# Antibody substitutions at the surface of a Halalkalicoccus NUDIX hydrolase

A phenylalanine on a helix marks one side of the binding site on this NUDIX hydrolase family protein from Halalkalicoccus. The rest of the site is mostly strands and loops, and the binder is an antibody Fv. All structures and binding changes come from computational modelling, not from measurement.

Target: MEPLQWFSTEEGLPSQPTVLQIRHGTKAFVSTANRVLLVKEQHTDGSPFWTLPGGGVKANESLAECLTRELFEELRCQAVIDKPVTTVWYAHSSKQKTFSVYTVFECSLLSIPESNEREGILEYQWLSPTSLPPTTLPQIRQIVESRSR

Starting antibody: VH: DVQLQESGPSLVKPSQTLSLTCSVTGDSITSGAWSWIRKFPGNRLEYMGYVLYNGNTRYNPSLKSRISITRDTSKNQYYLDLNSVTTEDTATYYCANNLPTYWGQGTLVTVSA VL: DIVLTQSPATLSVTPGNSVSLSCRASQSVGPFLHWYQQKSHESPRLLIKYADFRLSGIPSRFSGSGSGTDFTLSINSVETEDFGMYFCQQTTNFPFTFGGGTKLEIK

A model of the two together, with the target as the first chain:
């Protein structure tokens, strides 16, 4: 996941219209005994990071269908999907300016997860909000820490 | 291993409330989904509803006005209340976790005058 | 509600022969179809989850297949302890629903 980047108009020239592409996705917030389920993935350069399980919405798919599919693909499990609790934004520095918006749902697992390396999931852990790995994505860290209050 | 054990009356009169307890050992009910399922004479199974780790519930619409599932996390127990029962509520009642993955042994409840 | 239709209702088999039990859903349930066994005077036991994943401790003669609307539980070389009721269950849409069951009995 690329770091957030913002467009600037500080140069004082008449701006050309900027076309932003927004990609939608879902993430699962699963907590138990004051721990949160996180998954370990890799950036394109191979460096690891931790995030919430989930991913992008496919055509003709509801948010709930997307999250159900992503949990099955990534963790070979199913969850009861409860209420949305927040959103997470990521900016991409591609040829076209692209943002990803993830709706985060509170969930409860119906089965024990199993990491699916073919889907890019290196491992999963139930992690304490007070001792998250340093490579946890900043936006995810903020969500996890704010909700552990 | 998770173990679930149902307890409560085996006989209930029509119009009364059926109340059952599920006692859970080997895991905490503050994790996962905890459900009630019943089996009617003739082998028909019905998923009645669940309570989640955070206390949220969901009930089968066929029972929505009569059913309540509650819990006591300090006792690691959860409960079924089914109001205004009729003889058609005669069934074996199971508590179960998650999928369900683990089932209690079941308790037969007969509704009869 | 998603209706699961199991067939046949009763299946008589001589031990040692192989059988297939069918479960058909009224609409797609994706892979979220599960199989349970219930012997007389026992609680249901989960055999197969997510169409084809056999749980630990379940004999390898049991296997599941299918996706979407048509699912099969196969038992290769049926043993005497296999007789009893078999139910399918979907967990795609709430309320989660069960099939009417297939009774596996000795021929």
């Amino acid at each position: 996941m690329e770091p957030l980047q913002w467009f600037s108009t500080e140069e004082g020239l008449p701006s050309q219209p900027t076309v932003l592409q927004i990609r939608h996705g879902t993430k699962a917030f699963v907590s138990t005994a004051n721990r949160v389920l996180l998954v370990k993935e890799q950036h394109t350069d191979g460096s690891p990071f931790w995030t919430l399980p989930g991913g992008g919405v496919k055509a003709n798919e509801s948010l709930a269908e997307c999250l159900t599919r992503e949990l099955f693909e990534e963790l070979r499990c199913q969850a009861v999907i409860d209420k949305p609790v927040t959103t997470v934004w990521y900016a991409h520095s591609s040829k076209q300016k692209t943002f990803s918006v993830y709706t985060v749902f509170e969930c409860s697992l119906l089965s024990i997860p199993e990491s699916n390396e073919r889907e890019g999931i290196l491992e999963y852990q139930w992690l304490s909000p007070t001792s998250l790995p340093p490579t946890t994505l900043p936006q995810i860290r903020q969500i996890v820490e704010s909700r552990s209050r | 291993d998770v173990q679930l054990q149902e307890s409560g009356p085996s006989l209930v009169k029509p119009s009364q409330t059926l109340s059952l307890t599920c006692s859970v050992t080997g895991d905490s009910i503050t994790s996962g989904a905890w459900s009630w399922i019943r089996k009617f004479p003739g082998n028909r199974l019905e998923y009645m509803g669940y309570v989640l780790y955070n206390g949220n519930t969901r009930y089968n619409p066929s029972l929505k006005s009569r059913i309540s599932i509650t819990r006591d996390t300090s006792k690691n127990q959860y409960y079924l209340d089914l109001n205004s029962v009729t003889t058609e509520d005669t069934a074996t009642y199971y508590c179960a976790n998650n999928l369900p993955t683990y089932w209690g042994q079941g308790t037969l409840v007969t509704v009869s005058a | 509600d998603i209706v699961l239709t199991q067939s046949p209702a009763t299946l008589s088999v001589t031990p040692g022969n192989s059988v297939s039990l069918s479960c058909r859903a009224s609409q797609s349930v994706g892979p979220f179809l599960h199989w349970y066994q219930q012997k007389s005077h026992e609680s249901p036991r989960l055999l197969i989850k997510y169409a084809d994943f056999r749980l630990s401790g379940i004999p390898s003669r049991f296997s599941g297949s299918g996706s979407g609307t048509d699912f099969t539980l196969s038992i290769n070389s049926v043993e005497t302890e296999d007789f009893g009721m078999y139910f399918c269950q979907q967990t795609t849409n709430f309320p989660f629903t069960f099939g009417g069951g297939t009774k596996l009995e000795i021929k």

Residues are numbered sequentially along each chain, not by an antibody scheme. Each design is made from, and compared with, the current lead, initially the starting antibody.

Design 1. Light-chain F53Q replaces a CDR-L2 phenylalanine that only grazes target Glu114. Following this substitution, the antibody is predicted to bind more tightly, and it becomes the current lead. Gln53 makes just a marginal contact with target Phe72, which does not explain the gain. A polar amide may simply suit the neighbourhood of a charged residue better.

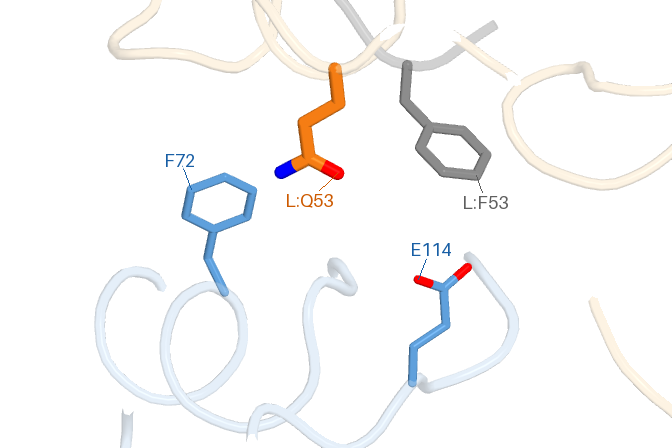
Light-chain F53Q near target Phe72 and Glu114, with the old side chain gray, the new one orange and target residues blue. Dashes in these pictures mark polar contacts in a single prediction; some don't hold up in repeat predictions, and the text doesn't count them.

Design 2. Heavy-chain D27A+Y50F alters Asp27 in CDR-H1, which has no stable target contact, and Tyr50 in CDR-H2, which in the current lead rests against target Leu110. With this pair, the modelled association seems to deteriorate, and neither substitution is kept. Ala27 also lacks a stable contact, while Phe50 lies against target Val80 instead. Losing the hydroxyl may reposition the ring, although an indirect effect of D27A cannot be excluded.

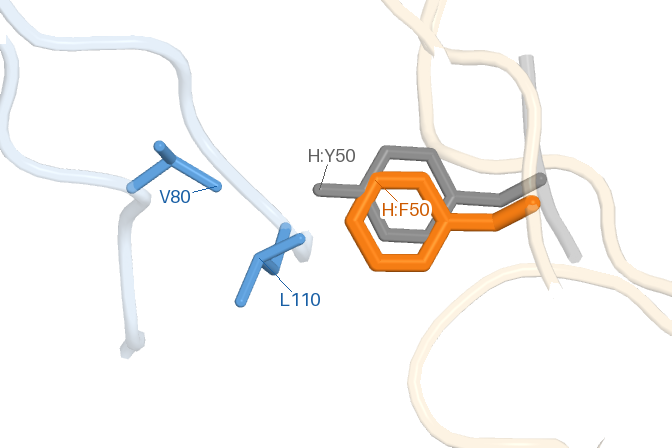
Heavy-chain Y50F with target Val80 and Leu110.

Design 3. Heavy-chain A33I + light-chain F32V changes a CDR-H1 alanine that brushes target Leu110 and a CDR-L1 ring that packs against target Thr68, Phe72 and Gln78. The mutant is expected to bind far less avidly than the current lead and is set aside. No reliable bound structure emerges. Valine probably cannot cover the surface that the ring does, but crowding by Ile33 could also contribute.

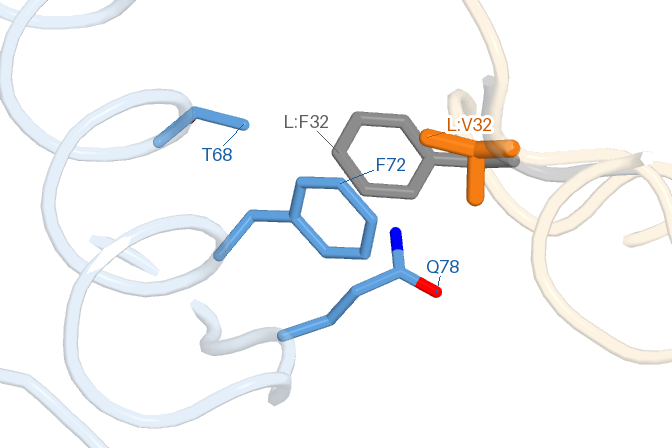
Light-chain F32V laid onto the earlier design's pose, with target Thr68, Phe72 and Gln78.

Design 4. Heavy-chain Tyr53 in CDR-H2 contacts target Thr32, Leu109 and Trp126 and hydrogen-bonds to the Leu109 backbone. Light-chain Thr91 in CDR-L3 hydrogen-bonds to target Gln78 through both backbone and side chain. Heavy-chain Y53N + light-chain T91L gives a much worse predicted binder and is dropped. The model cannot place this antibody with confidence. Asparagine offers less packing surface and leucine has no hydroxyl, so either could be responsible.

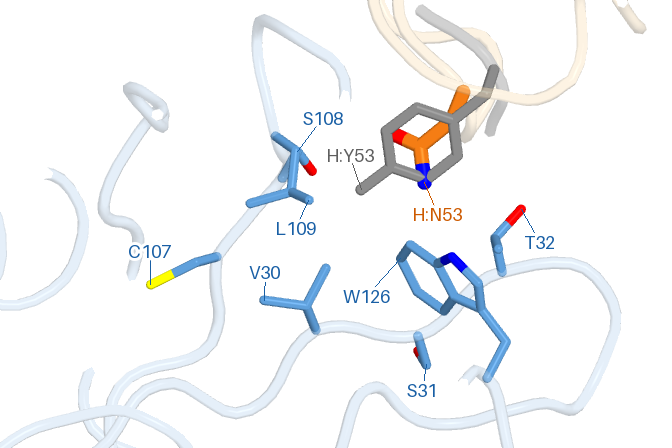
Heavy-chain Y53N with target residues including Thr32, Leu109 and Trp126.

Design 5. Light-chain F96Y adds a hydroxyl to a CDR-L3 ring that lightly touches target Leu110. Following this substitution, the antibody is predicted to bind about as tightly as the current lead, which is retained. Tyr96 keeps the same faint contact, suggesting room for the hydroxyl but no use for it. Target Ser111 loses a hydrogen bond from light-chain Tyr50 and gains packing from heavy-chain Asn98.

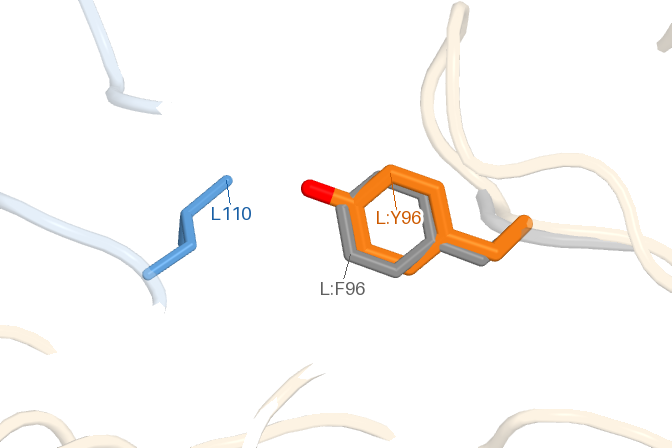
Light-chain F96Y beside target Leu110.

Design 6. Light-chain K49S replaces a framework lysine that forms a salt bridge with target Glu114. With K49S, the computed association seems to deteriorate sharply, so the lysine stays. Ser49 makes no lasting target contact, and new packing of heavy-chain Asn98 against target Ser111 does not compensate. Serine is short and neutral, and the lost charge pair is the likely cause.

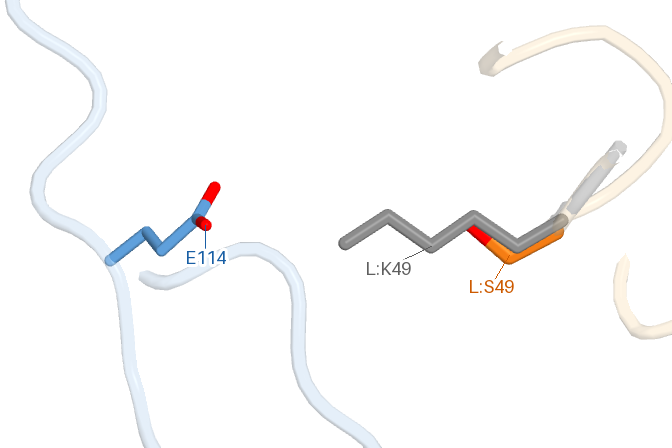
Light-chain K49S and target Glu114.

Design 7. Heavy-chain G32V+Y53W enlarges a CDR-H1 glycine that skims target Ile112, along with the tyrosine that contacts target Thr32, Leu109 and Trp126. The mutant is predicted to bind more avidly and becomes the current lead, with both substitutions added to light-chain F53Q. Val32 packs against target Ser111 and Ile112, while Trp53 retains only the Thr32 contact. Heavy-chain Ser31 now meets target Trp126, and heavy-chain Asn98 packs against Ser111 and hydrogen-bonds to the Ile112 backbone. Valine may fill space that glycine leaves empty, but this design alone cannot separate the two substitutions.

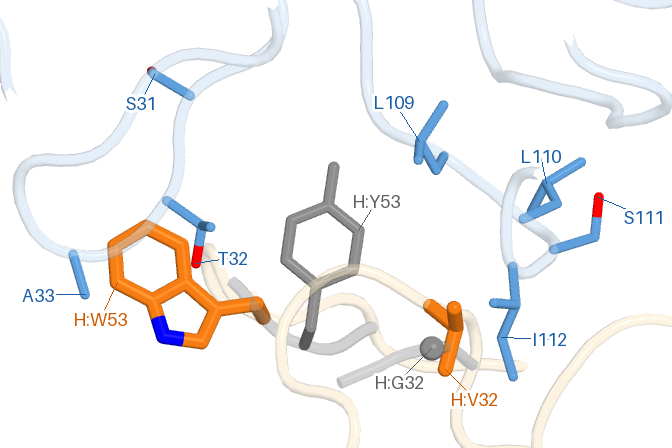
Heavy-chain G32V+Y53W with target residues including Thr32, Ser111 and Ile112.

Design 8. Heavy-chain W53Y+R58N reverts the tryptophan resting on target Thr32 and replaces a CDR-H2 arginine with no stable target contact. The prediction is essentially no change in binding, and the current lead stands. Tyr53 lies against target Ala33, and Asn58 likewise finds no steady partner. Position 53 appears to accept either ring, and position 58 is probably peripheral.

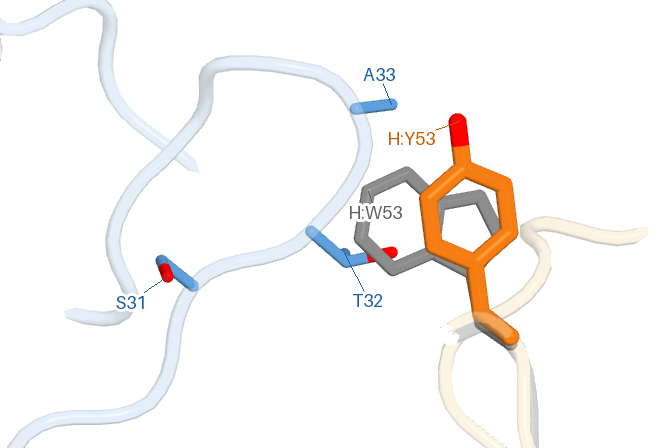
Heavy-chain W53Y with target Ser31, Thr32 and Ala33.

Design 9. Light-chain F32L+T91I changes the ring that covers target Thr68, Phe72 and Gln78 and the threonine that hydrogen-bonds to Gln78. Following these substitutions, the antibody is predicted to bind far less tightly, and both are discarded. The model yields no trustworthy complex. Aliphatic side chains supply neither a flat aromatic face nor a hydroxyl, and either loss could unsettle the region around Gln78.

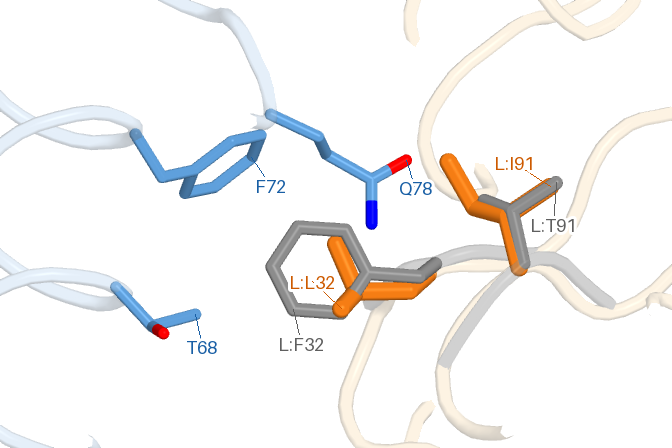
Light-chain F32L+T91I laid onto the earlier design's pose, with target Thr68, Phe72 and Gln78.

Design 10. Heavy-chain W53Y alone reverts the tryptophan that contacts target Thr32. With this substitution, the modelled association seems to hold, and Trp53 remains in the current lead. Tyr53 only grazes target Thr32 and Ala33, and light-chain Gln53 loses a hydrogen bond that it makes to target Arg76 in the current lead. Since tyrosine serves about equally well, the gain in design 7 probably comes mainly from heavy-chain Val32.

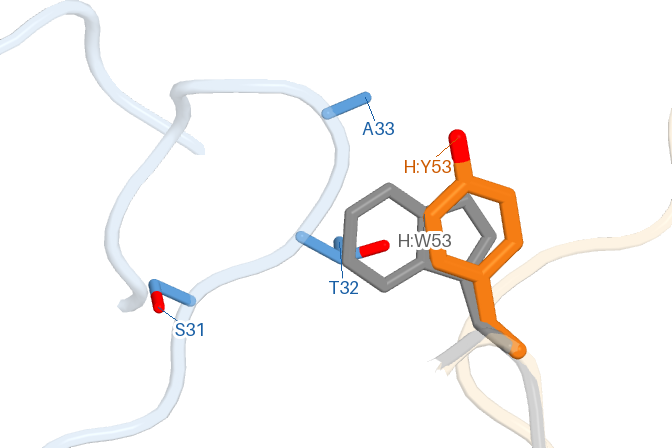
Heavy-chain W53Y beside target Ser31, Thr32 and Ala33.

Design 11. Heavy-chain L52D + light-chain Q53Y replaces a CDR-H2 leucine in loose contact with target Val80, Ser108, Leu109 and Leu110, and the glutamine hydrogen-bonded to target Arg76 and Glu114. The mutant is expected to bind less avidly than the current lead and is not adopted. Asp52 hydrogen-bonds to Ser108, but light-chain Tyr53 has no stable contact. Heavy-chain Trp53 takes over target Trp126 from heavy-chain Ser31, and heavy-chain Asn98 loses its contacts with target Ser111 and Ile112. Both a charge beside a largely nonpolar patch and the loss of the glutamine's bonds are plausible costs.

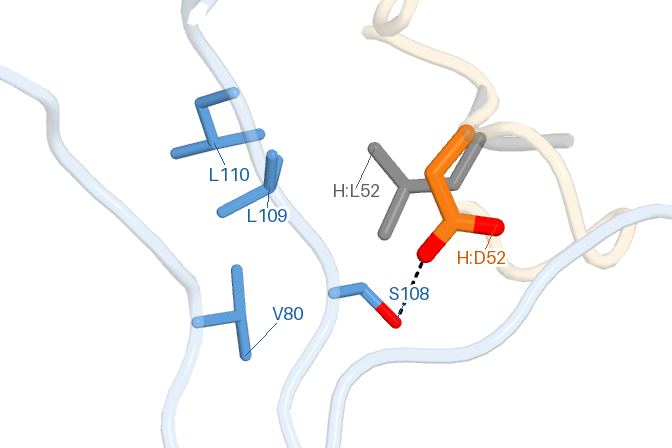
Heavy-chain L52D with target Val80, Ser108, Leu109 and Leu110.

Design 12. Heavy-chain L52N changes only the leucine that lightly touches target Val80, Ser108, Leu109 and Leu110. The result is a much worse predicted binder, so leucine stays. Asn52 keeps just a faint contact with Ser108, and light-chain Gln53 loses its bond to target Glu114. Leucine may shield this patch in a way that polar residues cannot, though such light contacts do not fully explain the size of the loss.

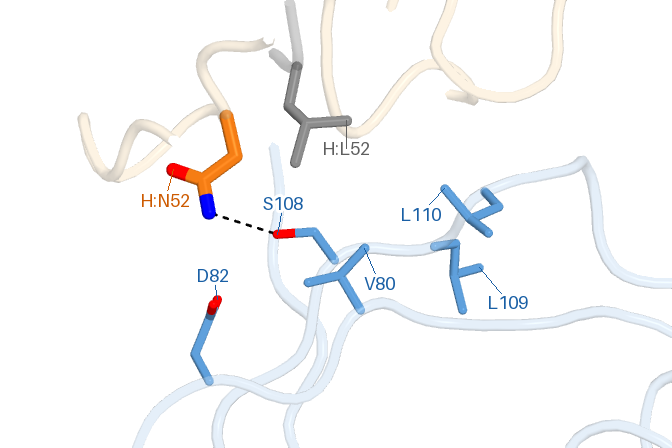
Heavy-chain L52N with target residues including Val80, Ser108 and Leu110.

Design 13. Heavy-chain Y50W + light-chain Y50K replaces two tyrosines. The first rests on target Leu110, while the second, in CDR-L2, packs against target Phe72, Arg76 and Gln78 and hydrogen-bonds to the Arg76 backbone. Following these substitutions, the antibody is predicted to bind far less tightly, and neither is kept. Trp50 contacts target Val80 and Leu110, and Lys50 retains only Phe72 and the backbone bond. The antibody shifts, losing heavy-chain contacts with target Ile112 and Trp126. The bulkier tryptophan or the loss of the light-chain ring could be the cause.

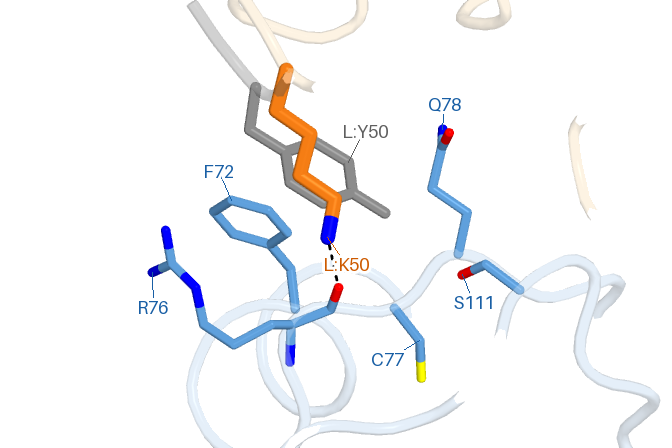
Light-chain Y50K with target residues including Phe72, Arg76 and Gln78.

Design 14. Light-chain T91D replaces the threonine that bonds to target Gln78 through both backbone and side chain. With T91D, the computed association seems to deteriorate greatly, and threonine is retained. Asp91 keeps only the backbone bond. Light-chain Tyr50 no longer packs against Gln78, and heavy-chain Leu99 loses its packing and backbone hydrogen bond with target Leu110. Together with designs 4 and 9, this suggests that the position needs a small, neutral hydrogen-bonding side chain.

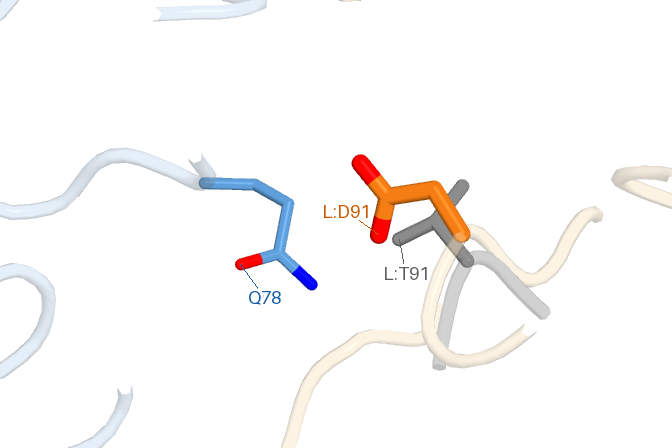
Light-chain T91D and target Gln78.

Design 15. Heavy-chain A33F+N98V changes the alanine now seated against target Leu110 and the CDR-H3 asparagine that contacts target Ser111 and Ile112 and bonds to the Ile112 backbone. The mutant is predicted to bind less avidly than the current lead and is not carried forward. Phe33 contacts target Val80 and Leu110, and Val98 contacts Leu110 and Ser111. The antibody shifts, gaining bonds to target Asp82 and the Gln78 backbone but losing the packing of heavy-chain Ser31 and Val32. The larger ring may displace CDR-H1, or the missing amide may loosen CDR-H3.

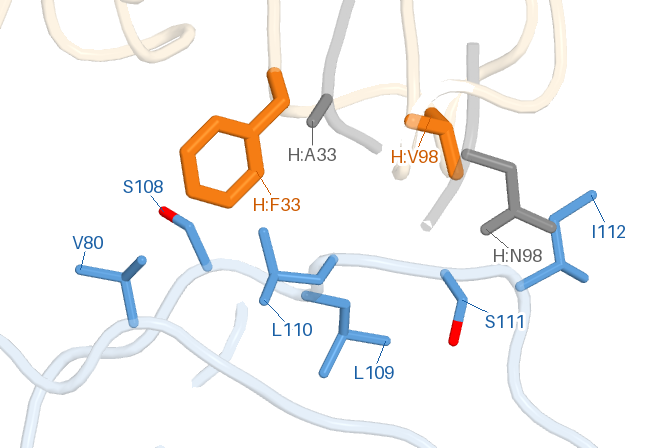
Heavy-chain A33F+N98V with target residues including Val80, Leu110, Ser111 and Ile112.

The best design overall is design 7, carrying light-chain F53Q and heavy-chain G32V+Y53W. It is predicted to bind far better than the starting antibody, with a confidently modelled interface.

Final antibody: VH: DVQLQESGPSLVKPSQTLSLTCSVTGDSITSVAWSWIRKFPGNRLEYMGYVLWNGNTRYNPSLKSRISITRDTSKNQYYLDLNSVTTEDTATYYCANNLPTYWGQGTLVTVSA VL: DIVLTQSPATLSVTPGNSVSLSCRASQSVGPFLHWYQQKSHESPRLLIKYADQRLSGIPSRFSGSGSGTDFTLSINSVETEDFGMYFCQQTTNFPFTFGGGTKLEIK

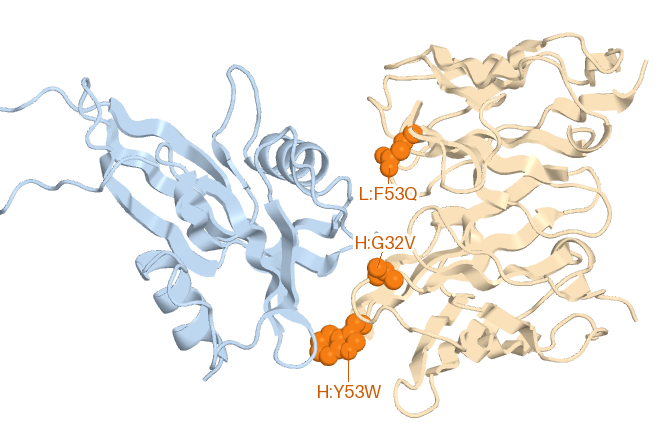
The final complex, with the target pale blue, the antibody pale orange and the side chains that differ from the start as orange spheres.

On the light-chain side, the predictions favor polar partners for the target's polar residues: Thr91 for Gln78, a positive Lys49 for Glu114, and Gln53 for Arg76 and Glu114. They also appear to favor the aromatic light-chain Phe32 and Tyr50 against target Phe72, although these are only changed in paired substitutions.

Along target Ser108 to Ile112, the predictions favor compact nonpolar side chains at heavy-chain Val32 and Leu52, and probably a small Ala33 and Tyr50 beside Leu110. Heavy-chain Asn98 and Leu99 supply hydrogen bonds to the target backbone there. Heavy-chain 53 accepts tyrosine or tryptophan, and light-chain 96 accepts phenylalanine or tyrosine. The predictions disfavor losing the light-chain Lys49 salt bridge, acidic or purely aliphatic residues at light-chain 91, polar residues at heavy-chain 52 and, less certainly, added bulk at heavy-chain 33.